The starting design is a 90-residue helical minibinder set against an M23 family metallopeptidase from Vibrio vulnificus.

Target: MPTESYTVAPRSFGSNRGARKYAGCDLYAKEGSRVFAMADGEIMKFYEFYGGTYALEVKHGKAVVRYGEISGRLADGVSIGAKIQQVQHIAYVGKVVLKSGWTGEMLHLEIYDGSATGILRATLSESPYQRRKDLINPTDILNMAQKRLPS

Starting design: MEEDLEQAIALIEDLIKMFKADEDADEQPLGRKVFGDLGRKLKRVLSEEEFRDFQSKYRYLREYGSAEEWIRYLRRLLRRVERKLRRARQ

A model of the two together, with the target as the first chain:
């Protein structure tokens, strides 16, 4: 798991951008890299993101994690409603391909603690993160998950 | 001129799609590259006054803009560039 990209601005949670704060974190990863579940959970939603990539929303206990910029190919046995286990292979990192010809490869993560419900996009104009109010800093959770994964 | 206008349209359309998916698209490494390329194209095809307006809006929205505000501005910019392309093709 590429850890250096999520602790350094501008790719870190809460990085300053004037009156706004960066809502998630990005991890450097090559297209086709396997994405493993952070914890036991259930697949809630799978939908198009942008540039030929997708997003997967997974409920881990009370929390919801959005695994963004993944490919359209999910791991075997992974579909909406599926129960998954910690460290289970669930998806692949995708490659953004834009109409202009620009491309990019990374994993985008957002974590929500579950104290709210509904869609993850913020509707509140005053939120610096412009996300659902239960958005939390993913850094500590990623650090804990990294310690559990083999090198 | 015409090629730059066509490329600017594609870049603007890409940014609109990115903001629909990611409120922080302007801070993403890819988004910064796309905006950089857009700026270069716009400098060649916009009047000096129009380009200064773009620069001013960009700086403001980077600091204060929601994705909705970004999309609203980008759609307005898109219409302007499309009009310029139609004139260039006449």
């Amino acid at each position: 798991m590429p850890t250096e990209s999520y602790t350094v601005a501008p790719r870190s949670f809460g990085s300053n951008r004037g009156a706004r704060k960066y809502a998630g974190c990005d991890l450097y990863a090559k297209e086709g890299s396997r994405v493993f579940a952070m914890a036991d959970g259930e697949i809630m939603k799978f939908y198009e993101f942008y540039g030929g990539t997708y997003a997967l929303e997974v409920k881990h206990g009370k929390a919801v994690v959005r695994y963004g910029e993944i490919s359209g190919r999910l791991a075997d046995g992974v579909s909406i409603g599926a129960k998954i286990q910690q460290v289970q292979h669930i998806a692949y990192v995708g490659k953004v391909v834009l109409k202009s010809g620009w491309t990019g490869e990374m994993l985008h993560l957002e974590i929500y603690d579950g104290s709210a419900t509904g869609i993850l996009r913020a509707t509140l104009s005053e939120s610096p993160y412009q996300r659902r109010k239960d958005l939390i800093n993913p850094t500590d959770i990623l650090n804990m998950a990294q310690k559990r994964l083999p090198s | 001129m015409e090629e730059d206008l066509e490329q600017a349209i594609a870049l603007i359309e890409d940014l609109i799609k990115m903001f629909k998916a990611d409120e922080d698209a302007d801070e993403q490494p890819l988004g910064r590259k796309v905006f950089g390329d857009l700026g270069r194209k716009l400098k060649r095809v916009l009047s000096e006054e129009e380009f200064r307006d773009f620069q001013s809006k960009y700086r403001y929205l980077r600091e204060y803009g929601s994705a909705e505000e970004w999309i609203r501005y980008l759609r307005r910019l898109l219409r302007r560039v499309e009009r310029k392309l139609r004139r260039a093709r006449q």

The binder's first two helices flank the target's L98–W102 stretch, with binder D14 hydrogen bonding to target K99 and S100, and binder L30 resting among target V96, L98 and W102. The acidic loop between these helices forms salt bridges with target R17, R20 and R131.

All structures and effects on binding here are computed judgments of a modelled interface, not measurements. Each trial makes swaps in the reference, the best binder so far, and is compared with it.

## Trial 1

What does L11W/R62H do, in helices 1 and 3?

Prediction: The pair greatly weakens binding. Binder L11 touches target S100 in the reference, while binder R62 sits near the like-charged target R17. The variant has no reliable placement, so any relief from that repulsion cannot be seen. Tryptophan may be too bulky.

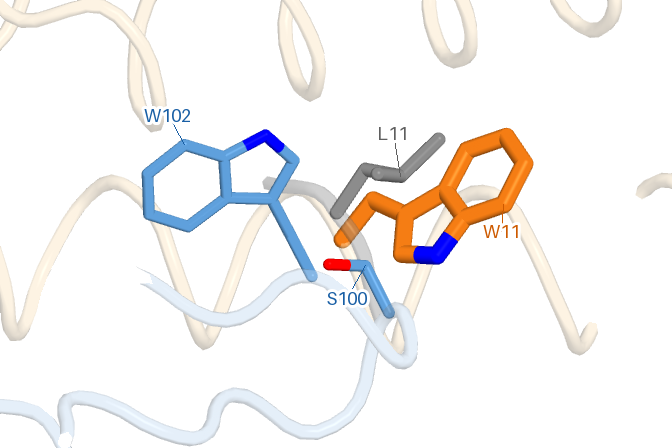
L11W beside target S100 and W102, with the old side chain gray, the new one orange and target residues blue. The close-ups each come from a single predicted structure, whose polar contacts are dashed; only those that persist from model to model count as bonds in the text.

## Trial 2

How does V34Y/Y64N fare, in helices 2 and 3?

Prediction: It is very harmful, leaving the binding arrangement uncertain. Binder V34 lies against target W102, where tyrosine might not fit. Binder Y64 only grazes target A19 and R20, though its ring could support the binder's fold.

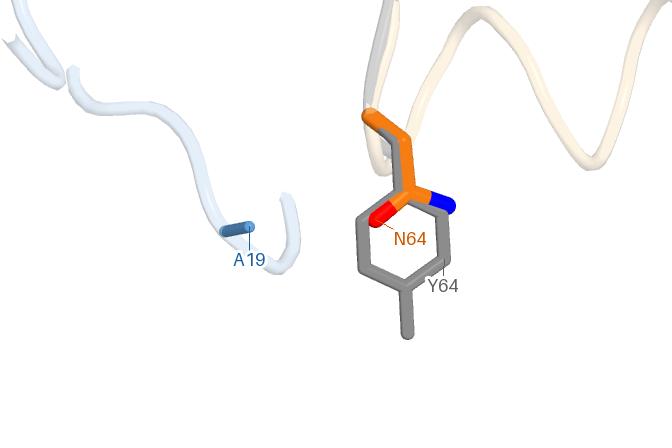
Y64N near target A19, with the variant overlaid on the earlier pose.

## Trial 3

What about M18L/Q28F/P29I, running from helix 1 to helix 2?

Prediction: Affinity is lower. The binder shifts, and its L18 keeps target Y50 while adding L98. Binder F28 gives up glutamine's hydrogen bonds to target Y22 and D26, and I29 leaves target M106. Both now touch target P10, but the new nonpolar contacts apparently fail to compensate.

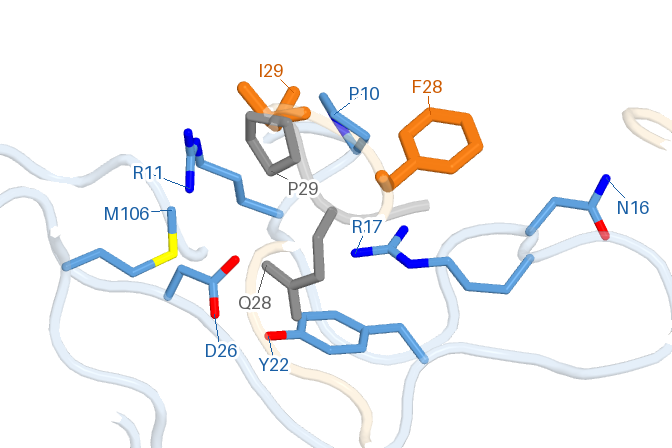
Q28F/P29I among target P10, R11, R17, Y22, D26 and M106.

## Trial 4

What follows from Q7Y/E27K, in helix 1 and the acidic loop?

Prediction: Binding strengthens, and this becomes the reference. Binder Q7 had no steady partner, whereas Y7 reaches target S100 and hydrogen bonds to W102. Binder K27 loses a salt bridge to target R17 and approaches the positive R20. Tyrosine thus seems the likelier benefit, though neither swap is tested alone.

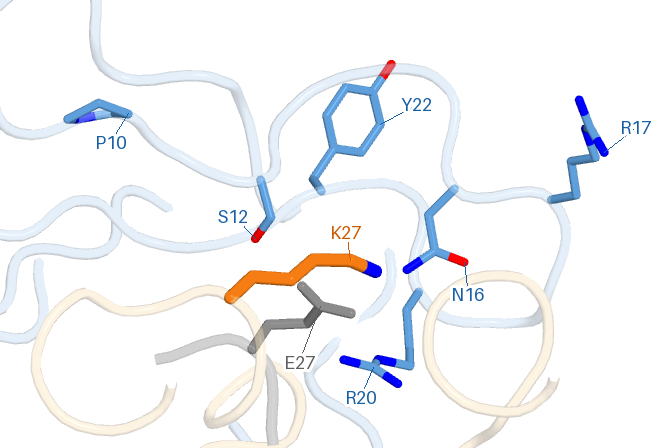
E27K near target R17, R20 and Y22.

## Trial 5

How does helix 1 take L11F/K20L?

Prediction: The swaps are strongly unfavorable, and no dependable pose emerges. Phenylalanine puts a ring beside target S100. Binder K20 had touched target Y129 and hydrogen bonded through its backbone to R121; leucine could keep such a bond, but lacks lysine's reach and charge.

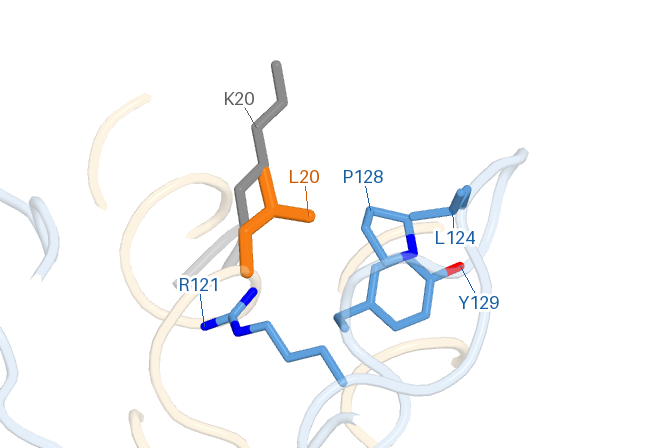
K20L near target R121, L124, P128 and Y129.

## Trial 6

What happens with A10Q/K27H/E68K, in helix 1, the loop and helix 4?

Prediction: Affinity is much lower. Binder Q10 retains target S100 but loses K99. Binder H27 and K68 find no steady partners, whereas E68 had hydrogen bonded to target S127 and touched P128. Binder E23 also loses contacts with target R131. These losses plausibly outweigh removing the repulsion at binder position 27.

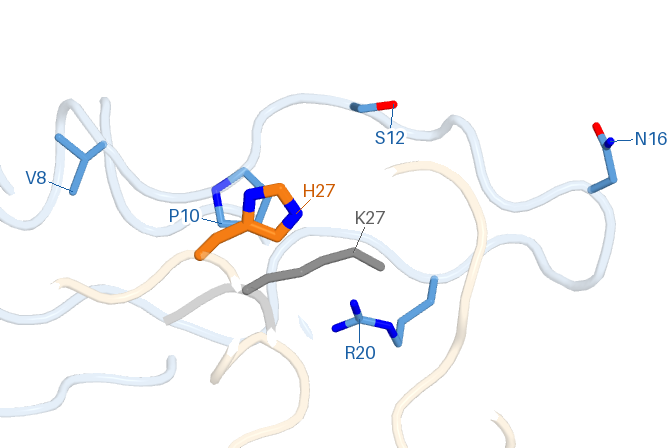
K27H near target P10, N16 and R20.

## Trial 7

What comes of M18F/D26E/E63W, in helix 1, the loop and helix 3?

Prediction: Binding weakens sharply, and the complex cannot be placed with confidence. In the reference, binder M18 meets target Y50, binder D26 pairs with target R20, and binder E63 skims target N16 and R17. Every replacement is larger, so crowding is one possible cause.

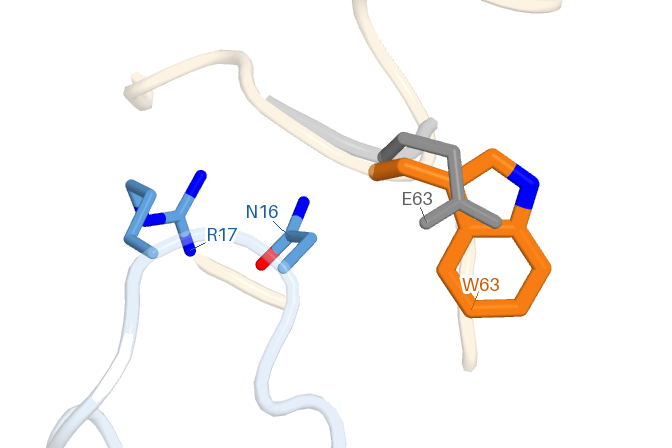
E63W beside target N16 and R17.

## Trial 8

And L11Y/R62N, again in helices 1 and 3?

Prediction: This is very harmful, with no trustworthy pose. Binder R62 has no steady target partner in this reference, so suspicion falls on replacing the leucine beside target S100 with another aromatic ring.

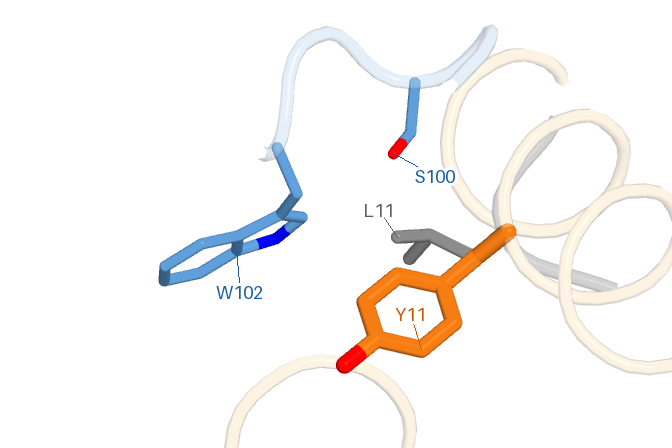
L11Y near target S100 and W102, with the variant overlaid on the earlier pose.

## Trial 9

What does R32F/D37L do within helix 2?

Prediction: It is strongly unfavorable, and the binder's position becomes unclear. Binder D37 touches and hydrogen bonds to target W102, a bond leucine's side chain cannot make. Binder R32 has no regular target contact, but phenylalanine there could affect the binder itself.

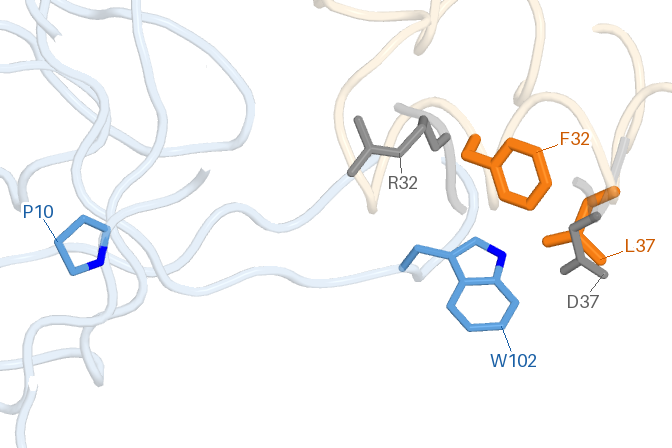
D37L/R32F with target P10 and W102.

## Trial 10

How does D14W/E23Q fare, in helix 1 and the loop?

Prediction: Affinity is far lower, and no convincing pose remains. Binder D14 hydrogen bonds to the backbone of target K99 and S100 and to the serine itself, a compact arrangement tryptophan is unlikely to reproduce. Binder Q23 also lacks the charge that paired with target R131.

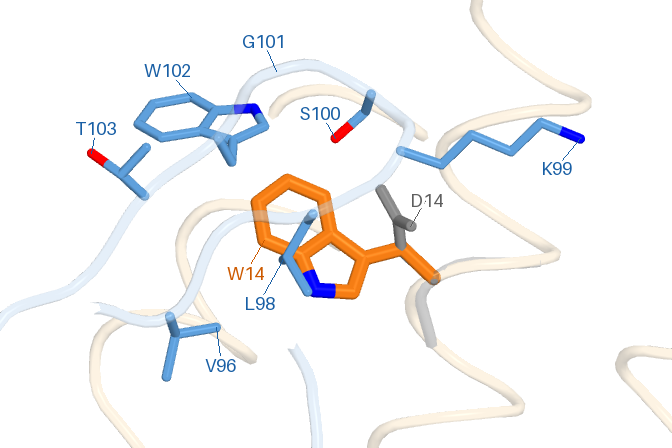
D14W by target L98, K99, S100 and W102, with the variant overlaid on the earlier pose.

## Trial 11

What about L11H/M18A/I71Q, in helices 1 and 4?

Prediction: The combination greatly weakens binding, leaving the pose unresolved. Binder L11, M18 and I71 had rested against target S100, Y50 and Y129 respectively. Making these side chains smaller or more polar probably erodes both the interface and the binder's core.

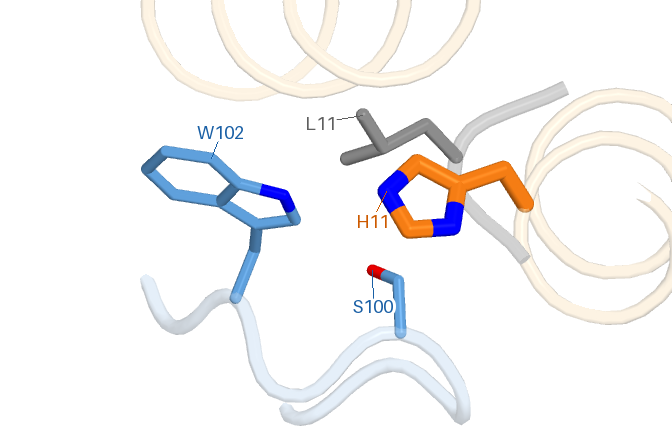
L11H beside target S100 and W102.

## Trial 12

What follows from A21V/E68K, in helices 1 and 4?

Prediction: The pair is harmful. Binder V21 still touches target F49 and Y50, but its backbone hydrogen bond moves from target R121 to R131. Binder K68 stays near target S127 and P128 without glutamate's hydrogen bond. Binder D22 and E23 lose contacts with target R131, suggesting a disturbed loop.

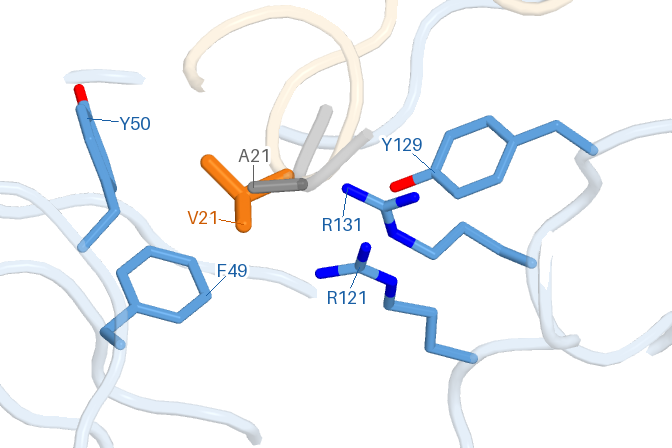
A21V among target F49, Y50, R121 and R131.

## Trial 13

How does the start of helix 2 take P29A/L30Y?

Prediction: Affinity is much lower, with no reliable arrangement of the partners. Binder P29 had met target M106, and binder L30 had nestled among target V96, L98, W102 and T103. Alanine may loosen the helix entry, while tyrosine may overfill a largely nonpolar site.

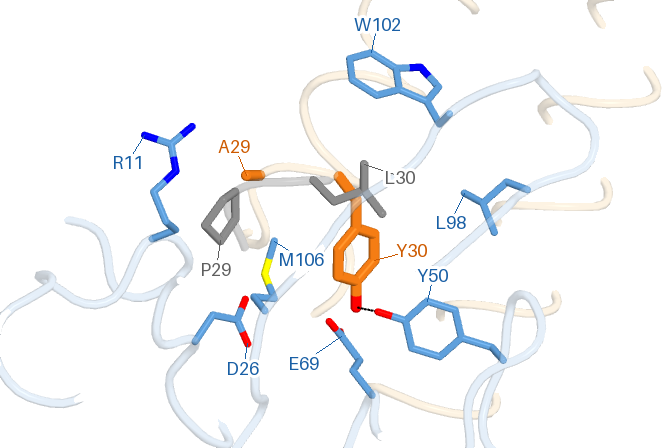
L30Y/P29A near target L98, W102 and M106.

## Trial 14

What does A10D/E63A/A67G do, in helices 1, 3 and 4?

Prediction: The swaps are favorable, giving a new reference. Binder D10 preserves contact with target K99 and S100 and adds a salt bridge to K99, a plausible source of the gain. Binder A63 only brushes target G18, and G67 has no steady partner, but neighboring binder S66 now reaches target Q130.

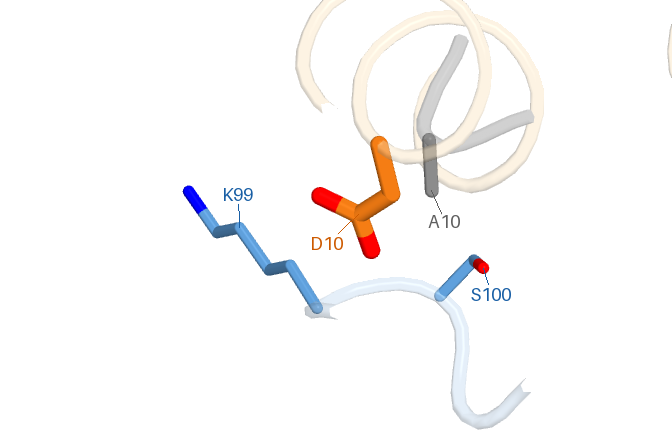
A10D beside target K99 and S100.

## Trial 15

What comes of E23P/Q28S, both in the loop?

Prediction: Binding strengthens, and both swaps carry forward. Binder P23 gives up a salt bridge to target R131, yet keeps its backbone hydrogen bond to target R20 and lies against target Y129, Q130 and R131. Binder S28 loses a hydrogen bond to target G24's backbone, while binder D26 regains its salt bridge with target R20. Proline may steady the loop in a well-fitting shape.

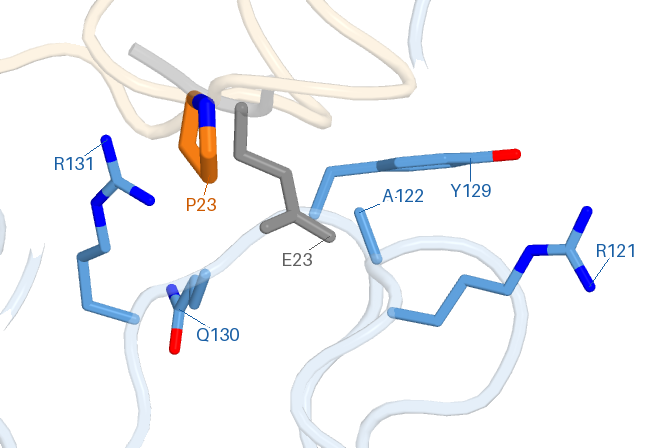
E23P beside target Y129, Q130 and R131.

## Trial 16

How does D14Y/D24E fare, in helix 1 and the loop?

Prediction: It is very harmful, and the pose becomes doubtful. Tyrosine replaces the aspartate that hydrogen bonds to target K99 and S100. Binder D24 had bridged target R20 and R131; glutamate keeps the charge, but its extra length may misplace it.

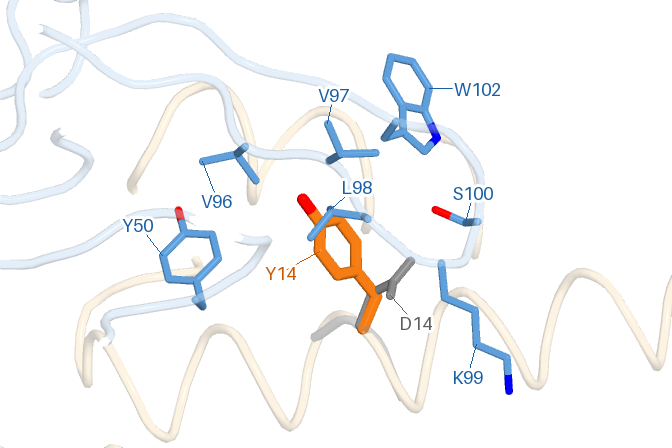
D14Y by target L98, K99, S100 and W102, with the variant overlaid on the earlier pose.

## Trial 17

What happens with E13K/K20R/L61Y, in helices 1 and 3?

Prediction: Affinity is lower. Binder K13 cannot keep glutamate's salt bridge to target K99, and binder D10 loses its own as well, which likely explains part of the decline. Binder R20 touches target L124 instead of Y129, while binder Y61, like the leucine, only grazes target R20.

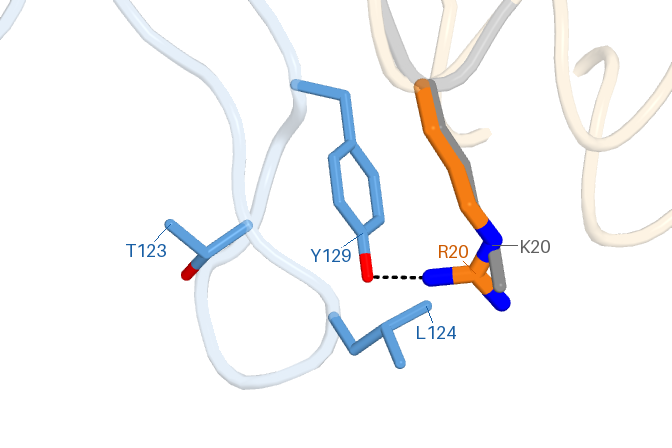
K20R near target T123, L124 and Y129.

## What the target wants

The best design comes from trial 15 and carries Q7Y/A10D/E23P/E27K/Q28S/E63A/A67G. Its predicted binding is far stronger than the start's, with a confidently modelled interface.

Final design: MEEDLEYAIDLIEDLIKMFKADPDADKSPLGRKVFGDLGRKLKRVLSEEEFRDFQSKYRYLRAYGSGEEWIRYLRRLLRRVERKLRRARQ

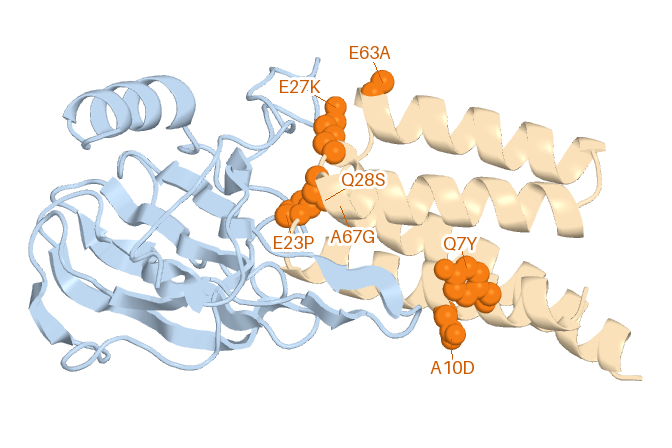
The final complex, with the target pale blue, the binder pale orange and side chains that differ from the start as orange spheres.

Because the swaps come in groups, individual preferences are inferences. Around target K99 and S100, the predictions favor acidic binder residues at 10 and 13, aspartate at 14, tyrosine at 7 and leucine at 11. Around target W102, they favor keeping binder L30 and V34 for nonpolar fit and D37 for hydrogen bonding, with binder P29 against target M106.

Binder M18 and the small A21 suit target Y50, with A21 also meeting F49. In the loop, the predictions favor binder D22, D24 and D26 facing target R20 and R131, and a proline at 23. Binder K20, P23, E68 and I71 surround target Y129.

The changes to avoid are those that recur or stand out in variants predicted to bind more weakly: aromatic rings at binder positions 11, 14, 30 and 34, lysine at 13 or 68, and lengthening the loop's aspartates.